The target is a PAS domain S-box-containing protein from Flavobacteriaceae, possibly just one domain of it.

Target sequence: MSEMKLYDKAAERFYRSKPLNCFPLLSHDFTCNYFDAFCEHFSDSSDLWQLSQVNNWDGFTERDKNSIKENLVVIVTDMNLKIVFASSNISDLTGYKKNEVIGRKPSMFQGSETSESVKNRIRTAVGQGRSFEETLINYKKNGSPYTCSIKGKPLFDKKGELVNFIAYERAVA

The starting binder has 64 residues and forms two helices joined by a loop: MSLLEKYRRLLAATKSKLDQLDRFLATNDLSASDREFFEEMHREFARFVEAYERFVREAERRAQ

Computed backbone of the complex, before any changes:
Amino acid sequence: MSEMKLYDKAAERFYRSKPLNCFPLLSHDFTCNYFDAFCEHFSDSSDLWQLSQVNNWDGFTERDKNSIKENLVVIVTDMNLKIVFASSNISDLTGYKKNEVIGRKPSMFQGSETSESVKNRIRTAVGQGRSFEETLINYKKNGSPYTCSIKGKPLFDKKGELVNFIAYERAVA
Amino acid sequence: MSLLEKYRRLLAATKSKLDQLDRFLATNDLSASDREFFEEMHREFARFVEAYERFVREAERRAQ
């Protein structure tokens, strides 16, 4: 379940039984956070749509568009594995702001405890233009380790050329 | 900042986002699927506008 869904569910559960005329139903902190998150969702979705048009993506599906709504972290790279897009919630996952990761490679998140065999499997799948799903230890900007679930897939243009890779990431226990 | 002032700022911000989304929908050649995706977001922002308008009216009433 995405971080956004968990947050929305918690807020909904707490206020479901409150009287409508009670201003805590309007919980100003939850309302502000929910609105801010939705604004980020619009900004990220429109930027990602624009990227899809510029690169003429084929097979970019409704599920892919809904991943941002479900609060997954979305990263898109070029063919040199340089990040060209990151969703705004990357800062919650990694501690890096999106402008700190653009132009960098996803290996920036790896560190001493990141499994070499997992890295090798990802490298092989990327080199073959194939989808992959892995769990690996990554590191936040402050050096703290976290377990990251990554689903990655190639993005082809309408001419059949491999033009980008997209990854959907979240922290797991 | 007062609760009334906070809700007035949220309402203005929401209307600004709704205007941005209206412009996005009007200026881009969206597929039917993409148009529906962003129109659902538009409906969500409209719901925020309705909620914040109600919050502002209630806060104004209580300030009297």

The site is mostly helical. Target residues Phe35, Phe38, Phe42 and Trp49 form an aromatic strip, with His28 and Thr31 toward one end and Glu62, Lys65 and Lys69 toward the other. All structures and outcomes here are computed predictions, and real binding may differ. Each variant makes substitutions in the best binder so far, the incumbent.

So if I introduce F55Y, does predicted binding go down?

Result: No, it holds steady, and the incumbent stays. Binder Phe55, in the second helix, only grazes target Phe23, and tyrosine does the same despite its added hydroxyl.

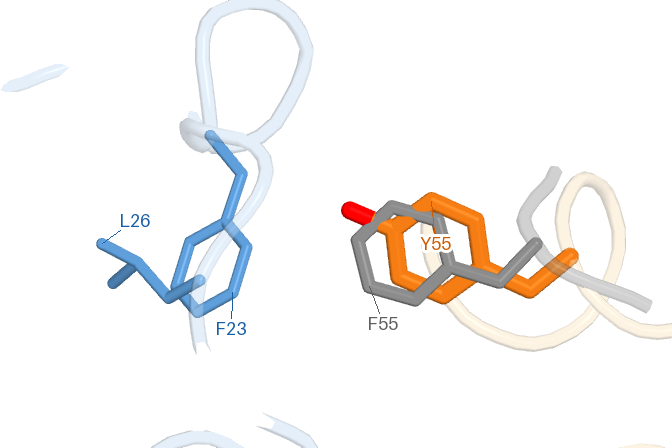
F55Y beside target Phe23 and Leu26, with the old side chain gray, the new one orange and target residues blue. Dashes in these pictures mark polar contacts in a single prediction; the discussion ignores those that don't recur across predictions.

How would you summarise the binding consequence of K6D+F55M+E58A?

Result: Unaltered predicted binding, so nothing is kept. In the first helix, binder Asp6 trades lysine's salt bridge to target Asp29 for a hydrogen bond to target His28. Binder Met55 only brushes target Phe23, and position 58 has no lasting contact before or after.

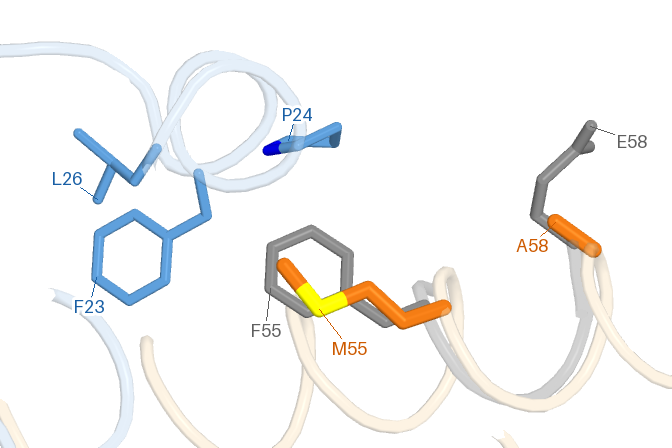
F55M and E58A with target Phe23, Pro24 and Leu26.

In your opinion, does Y7R+Q20M+F24P push affinity up or down?

Result: Far down, in the prediction, and the variant is dropped. The binder can no longer be placed reliably. Its Tyr7 and Gln20 had marginal contacts, whereas Phe24 lay against target Ser46 and Trp49. Proline removes that ring and tends to break helices, making it the likeliest cause, though it is not tested alone.

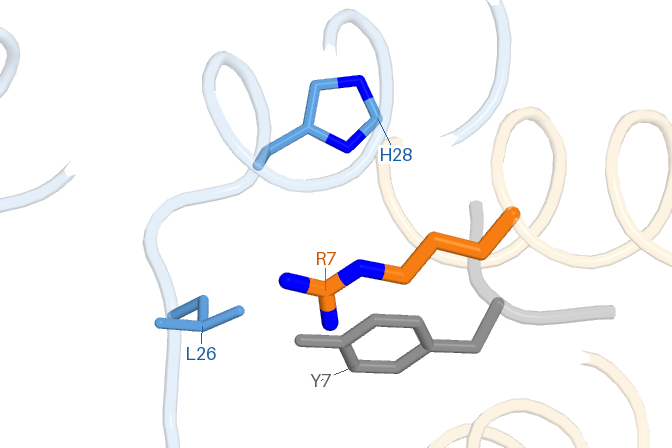
Y7R with target Leu26 and His28.

Does the E58D variant bind the target less well than the incumbent?

Result: No, it is predicted to bind about as well, and the incumbent stays. The binder shifts, but neither acid at position 58 makes a lasting contact.

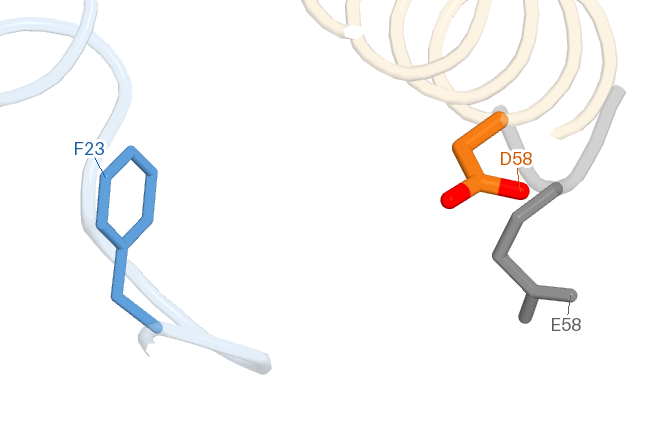
E58D with target Phe23.

If I introduce K6H+K17L+M41L, does binding go down?

Result: Yes, predicted binding drops sharply, and the set is discarded. Binder His6 loses the salt bridge to target Asp29, and position 17 moves from target Cys39 to Phe35 and Phe38. Binder Leu41 merely skims target Phe38, His41 and Phe42, where methionine nestled. The binder shifts and its Glu44, Phe45 and Phe48 also lose contacts, so no one substitution can be blamed.

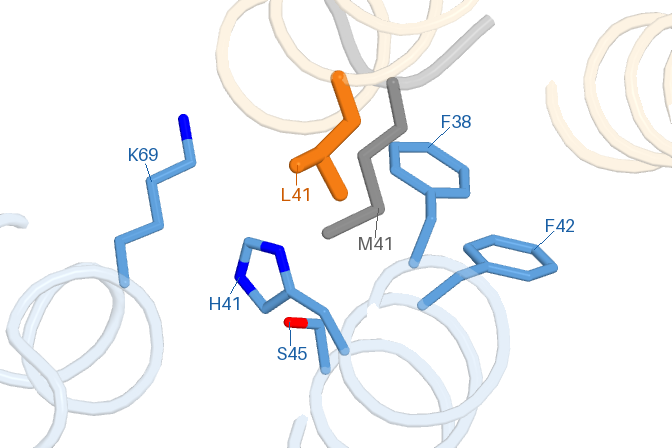
M41L with target Phe38, His41, Phe42, Ser45 and Lys69.

What is the binding consequence of M41F?

Result: Enhanced predicted binding, and this becomes the incumbent. Binder Phe41, in the second helix, keeps methionine's contacts with target Phe38, His41 and Phe42, and reaches Ser45 and Lys69 as the binder resettles. A broad, rigid ring probably fills this aromatic patch better than a flexible chain.

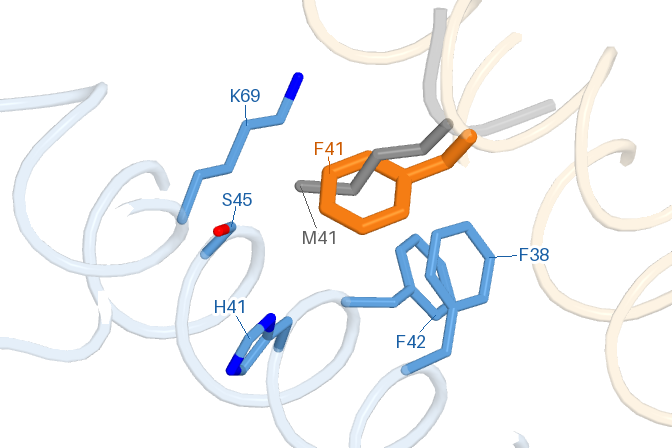
M41F with target Phe38, His41, Phe42, Ser45 and Lys69.

Would you say D29S pushes affinity up or down?

Result: Neither direction, the prediction suggests, so it is not kept. Aspartate and serine at this binder loop position both scarcely reach target Trp49.

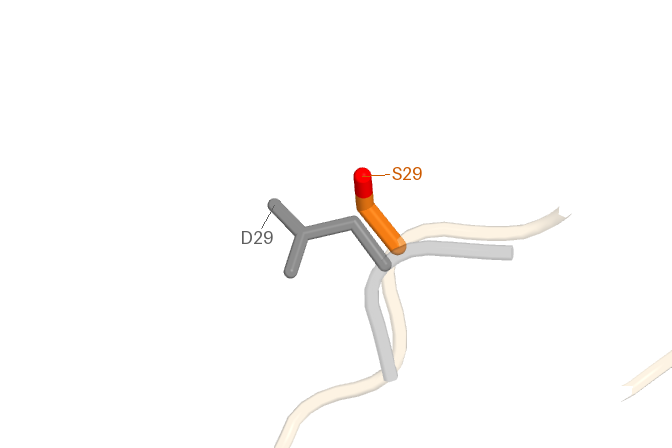
D29S, with no target residue near enough to draw.

Does L30V+F41E+F55S bind less well than the incumbent?

Result: Yes, far less well by prediction, and it is rejected. No reliable placement emerges. Binder Leu30 had rested on target Trp49, binder Phe41 on the aromatic strip, and binder Phe55 on target Phe23 and Pro24. Burying glutamate among rings is probably costly, but the two smaller side chains may contribute.

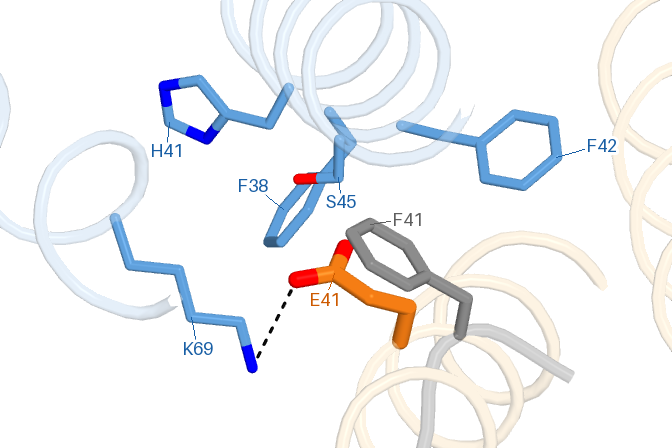
F41E with target Phe38, His41, Phe42, Ser45 and Lys69.

So if I introduce L3H, does binding go down?

Result: No, predicted binding holds steady, and the incumbent remains. Binder His3 makes less contact with target His28 than leucine did, and binder Glu40 loses a salt bridge to target Lys69. These contacts seem dispensable.

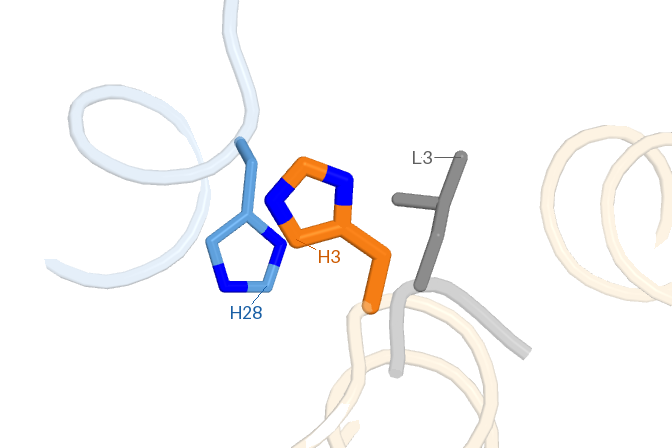
L3H with target His28.

How would you sum up the effect of F41K+E44I+F45Y on binding?

Result: Greatly reduced predicted binding, so none is kept. The variant has no dependable bound arrangement. All three original binder residues touched target Phe38, and binder Phe45 also met target Phe35, Cys39 and Phe42. A charge and a hydroxyl may be hard to bury in this oily centre, though the three effects cannot be separated.

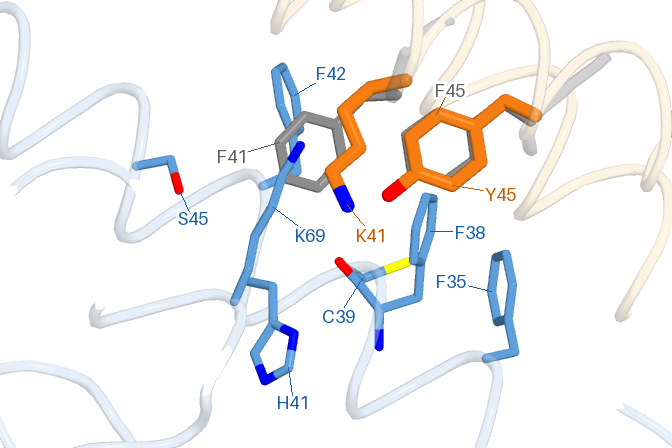
F45Y and F41K laid onto the incumbent's pose, with target Phe35, Phe38, Cys39, His41 and Phe42.

What is your view: does L21V move affinity up or down?

Result: Up, as modelled, and L21V is carried forward. Valine, in the first helix, sits against target Phe42 just as leucine did. The binder shifts, and its Ser33 loses a hydrogen bond to target Lys65. The contacts do not explain the gain.

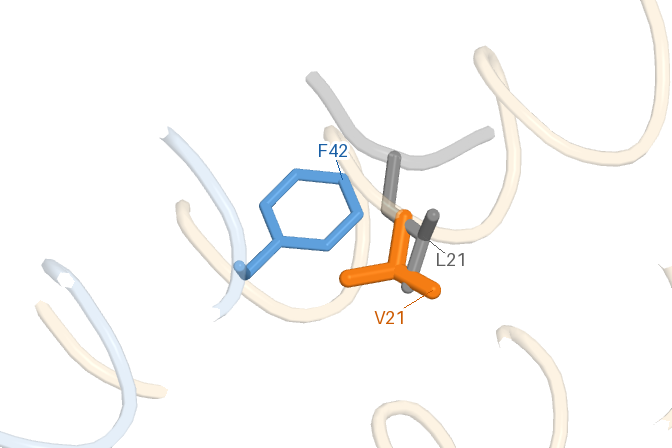
L21V with target Phe42.

Does A51L+Y52F+F55W bind less well than the incumbent?

Result: No, it is predicted to bind better, and all three are kept. Binder Leu51 reaches target Tyr15, where alanine had no steady partner. Binder Phe52 gives up a hydrogen bond to the backbone of target Thr31 but still lies against that residue and target Phe35. Binder Trp55 covers target His28 and Thr31, where phenylalanine only grazed the latter. The binder shifts and its Ala13 leaves target Phe35. Added nonpolar surface late in the second helix plausibly helps, but the credit belongs to the set.

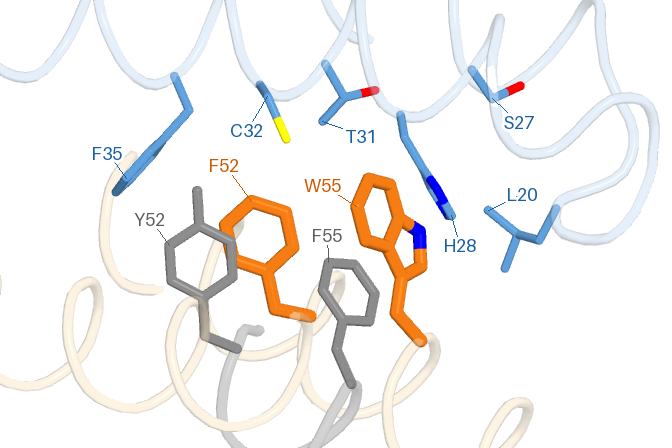
F55W and Y52F with target Leu20, Ser27, His28, Thr31, Cys32 and Phe35.

If I now introduce L30E, does binding go down?

Result: Yes, it is predicted to drop, so leucine stays. In the binder's loop, Leu30 leans on target Trp49, while glutamate finds no steady partner. Losing that nonpolar cover apparently outweighs new contacts made by binder Phe48 and Trp55.

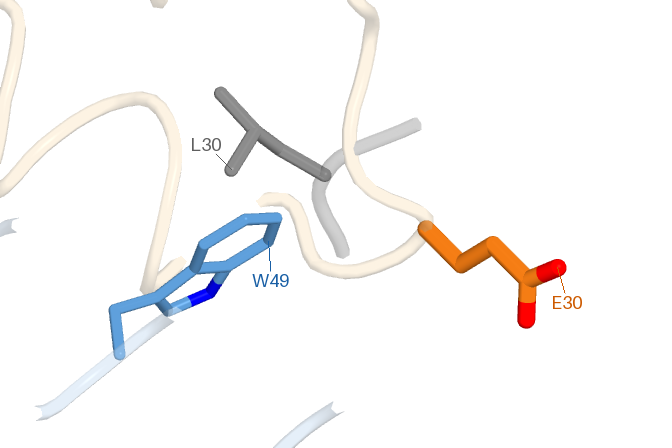
L30E with target Trp49.

What does T14A+R23G+R62A mean for binding?

Result: Unaltered predicted binding, and the incumbent stands. Binder Ala14 meets target Phe35 as threonine did, and the two arginines had little or no contact to lose. Gains and losses elsewhere may cancel.

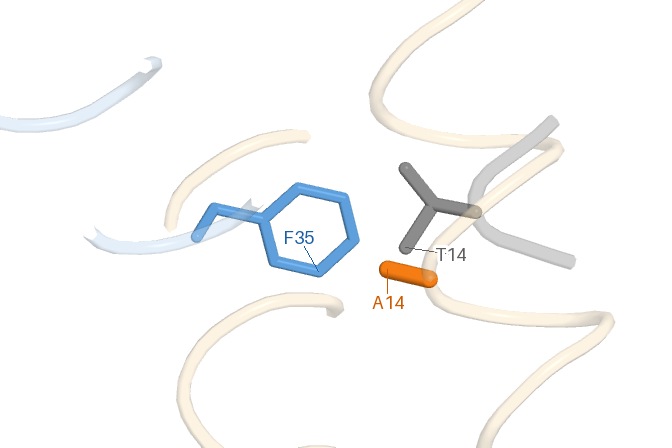
T14A with target Phe35.

Do you expect R47V to push affinity up or down?

Result: Neither, according to the prediction, so arginine remains. Valine loses the salt bridge from binder Arg47 to target Asp8, while binder Trp55 gains a hydrogen bond to target His28. That may compensate, or the bridge may be worth little, as is common near water.

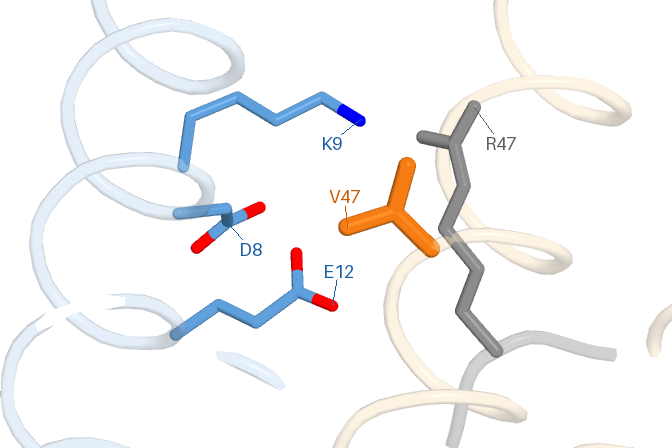
R47V with target Asp8, Lys9 and Glu12.

Does the F41Y variant bind less well than the incumbent?

Result: No, about as well in the model, and phenylalanine stays. Binder Tyr41 keeps the ring against target Phe38, His41, Phe42 and Lys69, and hydrogen bonds to target Ser45. The hydroxyl seems to be accommodated without net benefit.

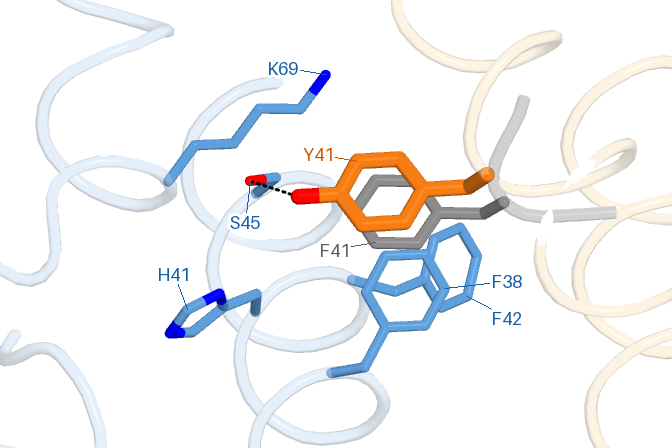
F41Y with target Phe38, His41, Phe42, Ser45 and Lys69.

And if I introduce F41L, does binding go down?

Result: Yes, predicted binding drops, and the incumbent is retained. Binder Leu41 holds target Phe38 and Phe42 but loses His41, Ser45 and Lys69, and neighbouring binder Phe37 loses contacts too. This supports the inference that the patch suits the reach of an aromatic ring.

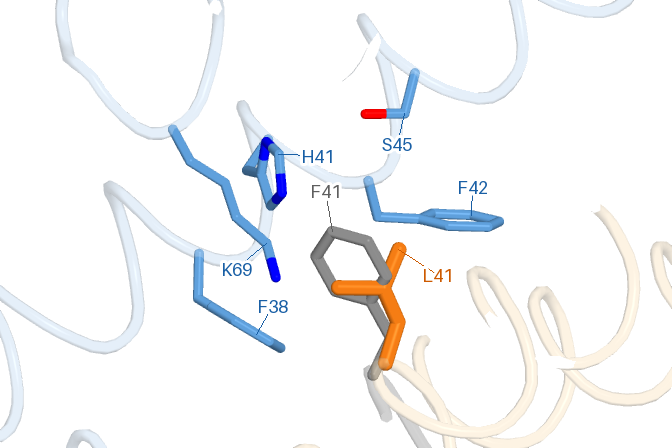
F41L with target Phe38, His41, Phe42, Ser45 and Lys69.

How would you summarise the consequence of E44D?

Result: Essentially unaltered predicted binding, so it is not adopted. Binder Asp44 stays against target Phe38, avoids glutamate's closeness to the like charge of target Asp8, and pairs with target Arg16. The contacts look more favorable and do not explain the lack of gain.

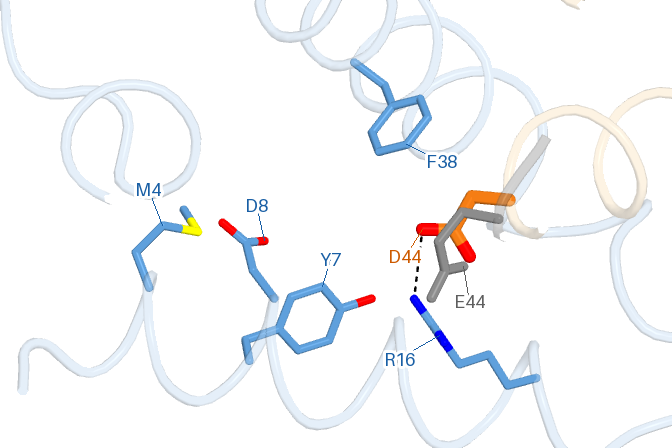
E44D with target Met4, Tyr7, Asp8, Arg16 and Phe38.

In your judgement, does T14A+Q20E+T27I send affinity up or down?

Result: Neither direction, as computed, and the incumbent stays. Along the first helix, Ala14 again preserves contact with target Phe35, binder Glu20 settles against target Phe42, which glutamine only brushed, and position 27 still has no steady partner.

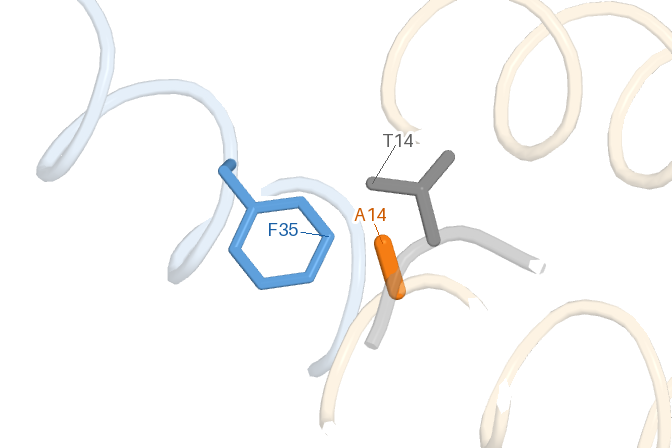
T14A with target Phe35.

The best design overall carries L21V+M41F+A51L+Y52F+F55W. It is predicted to bind far better than the start, with a confidently modelled interface.

Final sequence: MSLLEKYRRLLAATKSKLDQVDRFLATNDLSASDREFFEEFHREFARFVELFERWVREAERRAQ

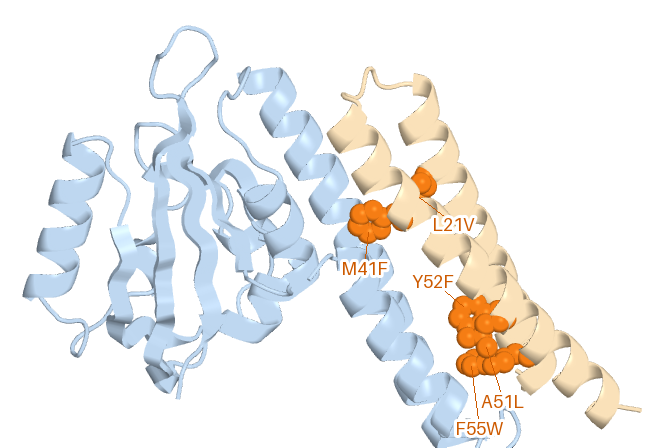
The final complex, with the target pale blue, the binder pale orange and side chains that differ from the start as orange spheres.

The predictions favor a binder that covers the target's aromatic strip with rings of its own, here Phe24, Phe38, Phe41, Phe45 and Phe48. The evidence is clearest at binder position 41, where phenylalanine outdoes methionine and leucine, and tyrosine matches it. They also favor valine over leucine at position 21, against target Phe42, and leucine at position 30, over target Trp49. As a group, binder Leu51, Phe52 and Trp55 usefully extend the packing toward target Tyr15, His28 and Thr31.

Binder positions 3, 29, 44, 47 and 58 tolerate the single substitutions tried, and rearranging salt bridges brings no predicted gain. The predictions argue against glutamate at position 30 and against losing the ring at 41. Charge at 41, tyrosine at 45 and proline at 24 also deserve caution, although each is seen only alongside other substitutions.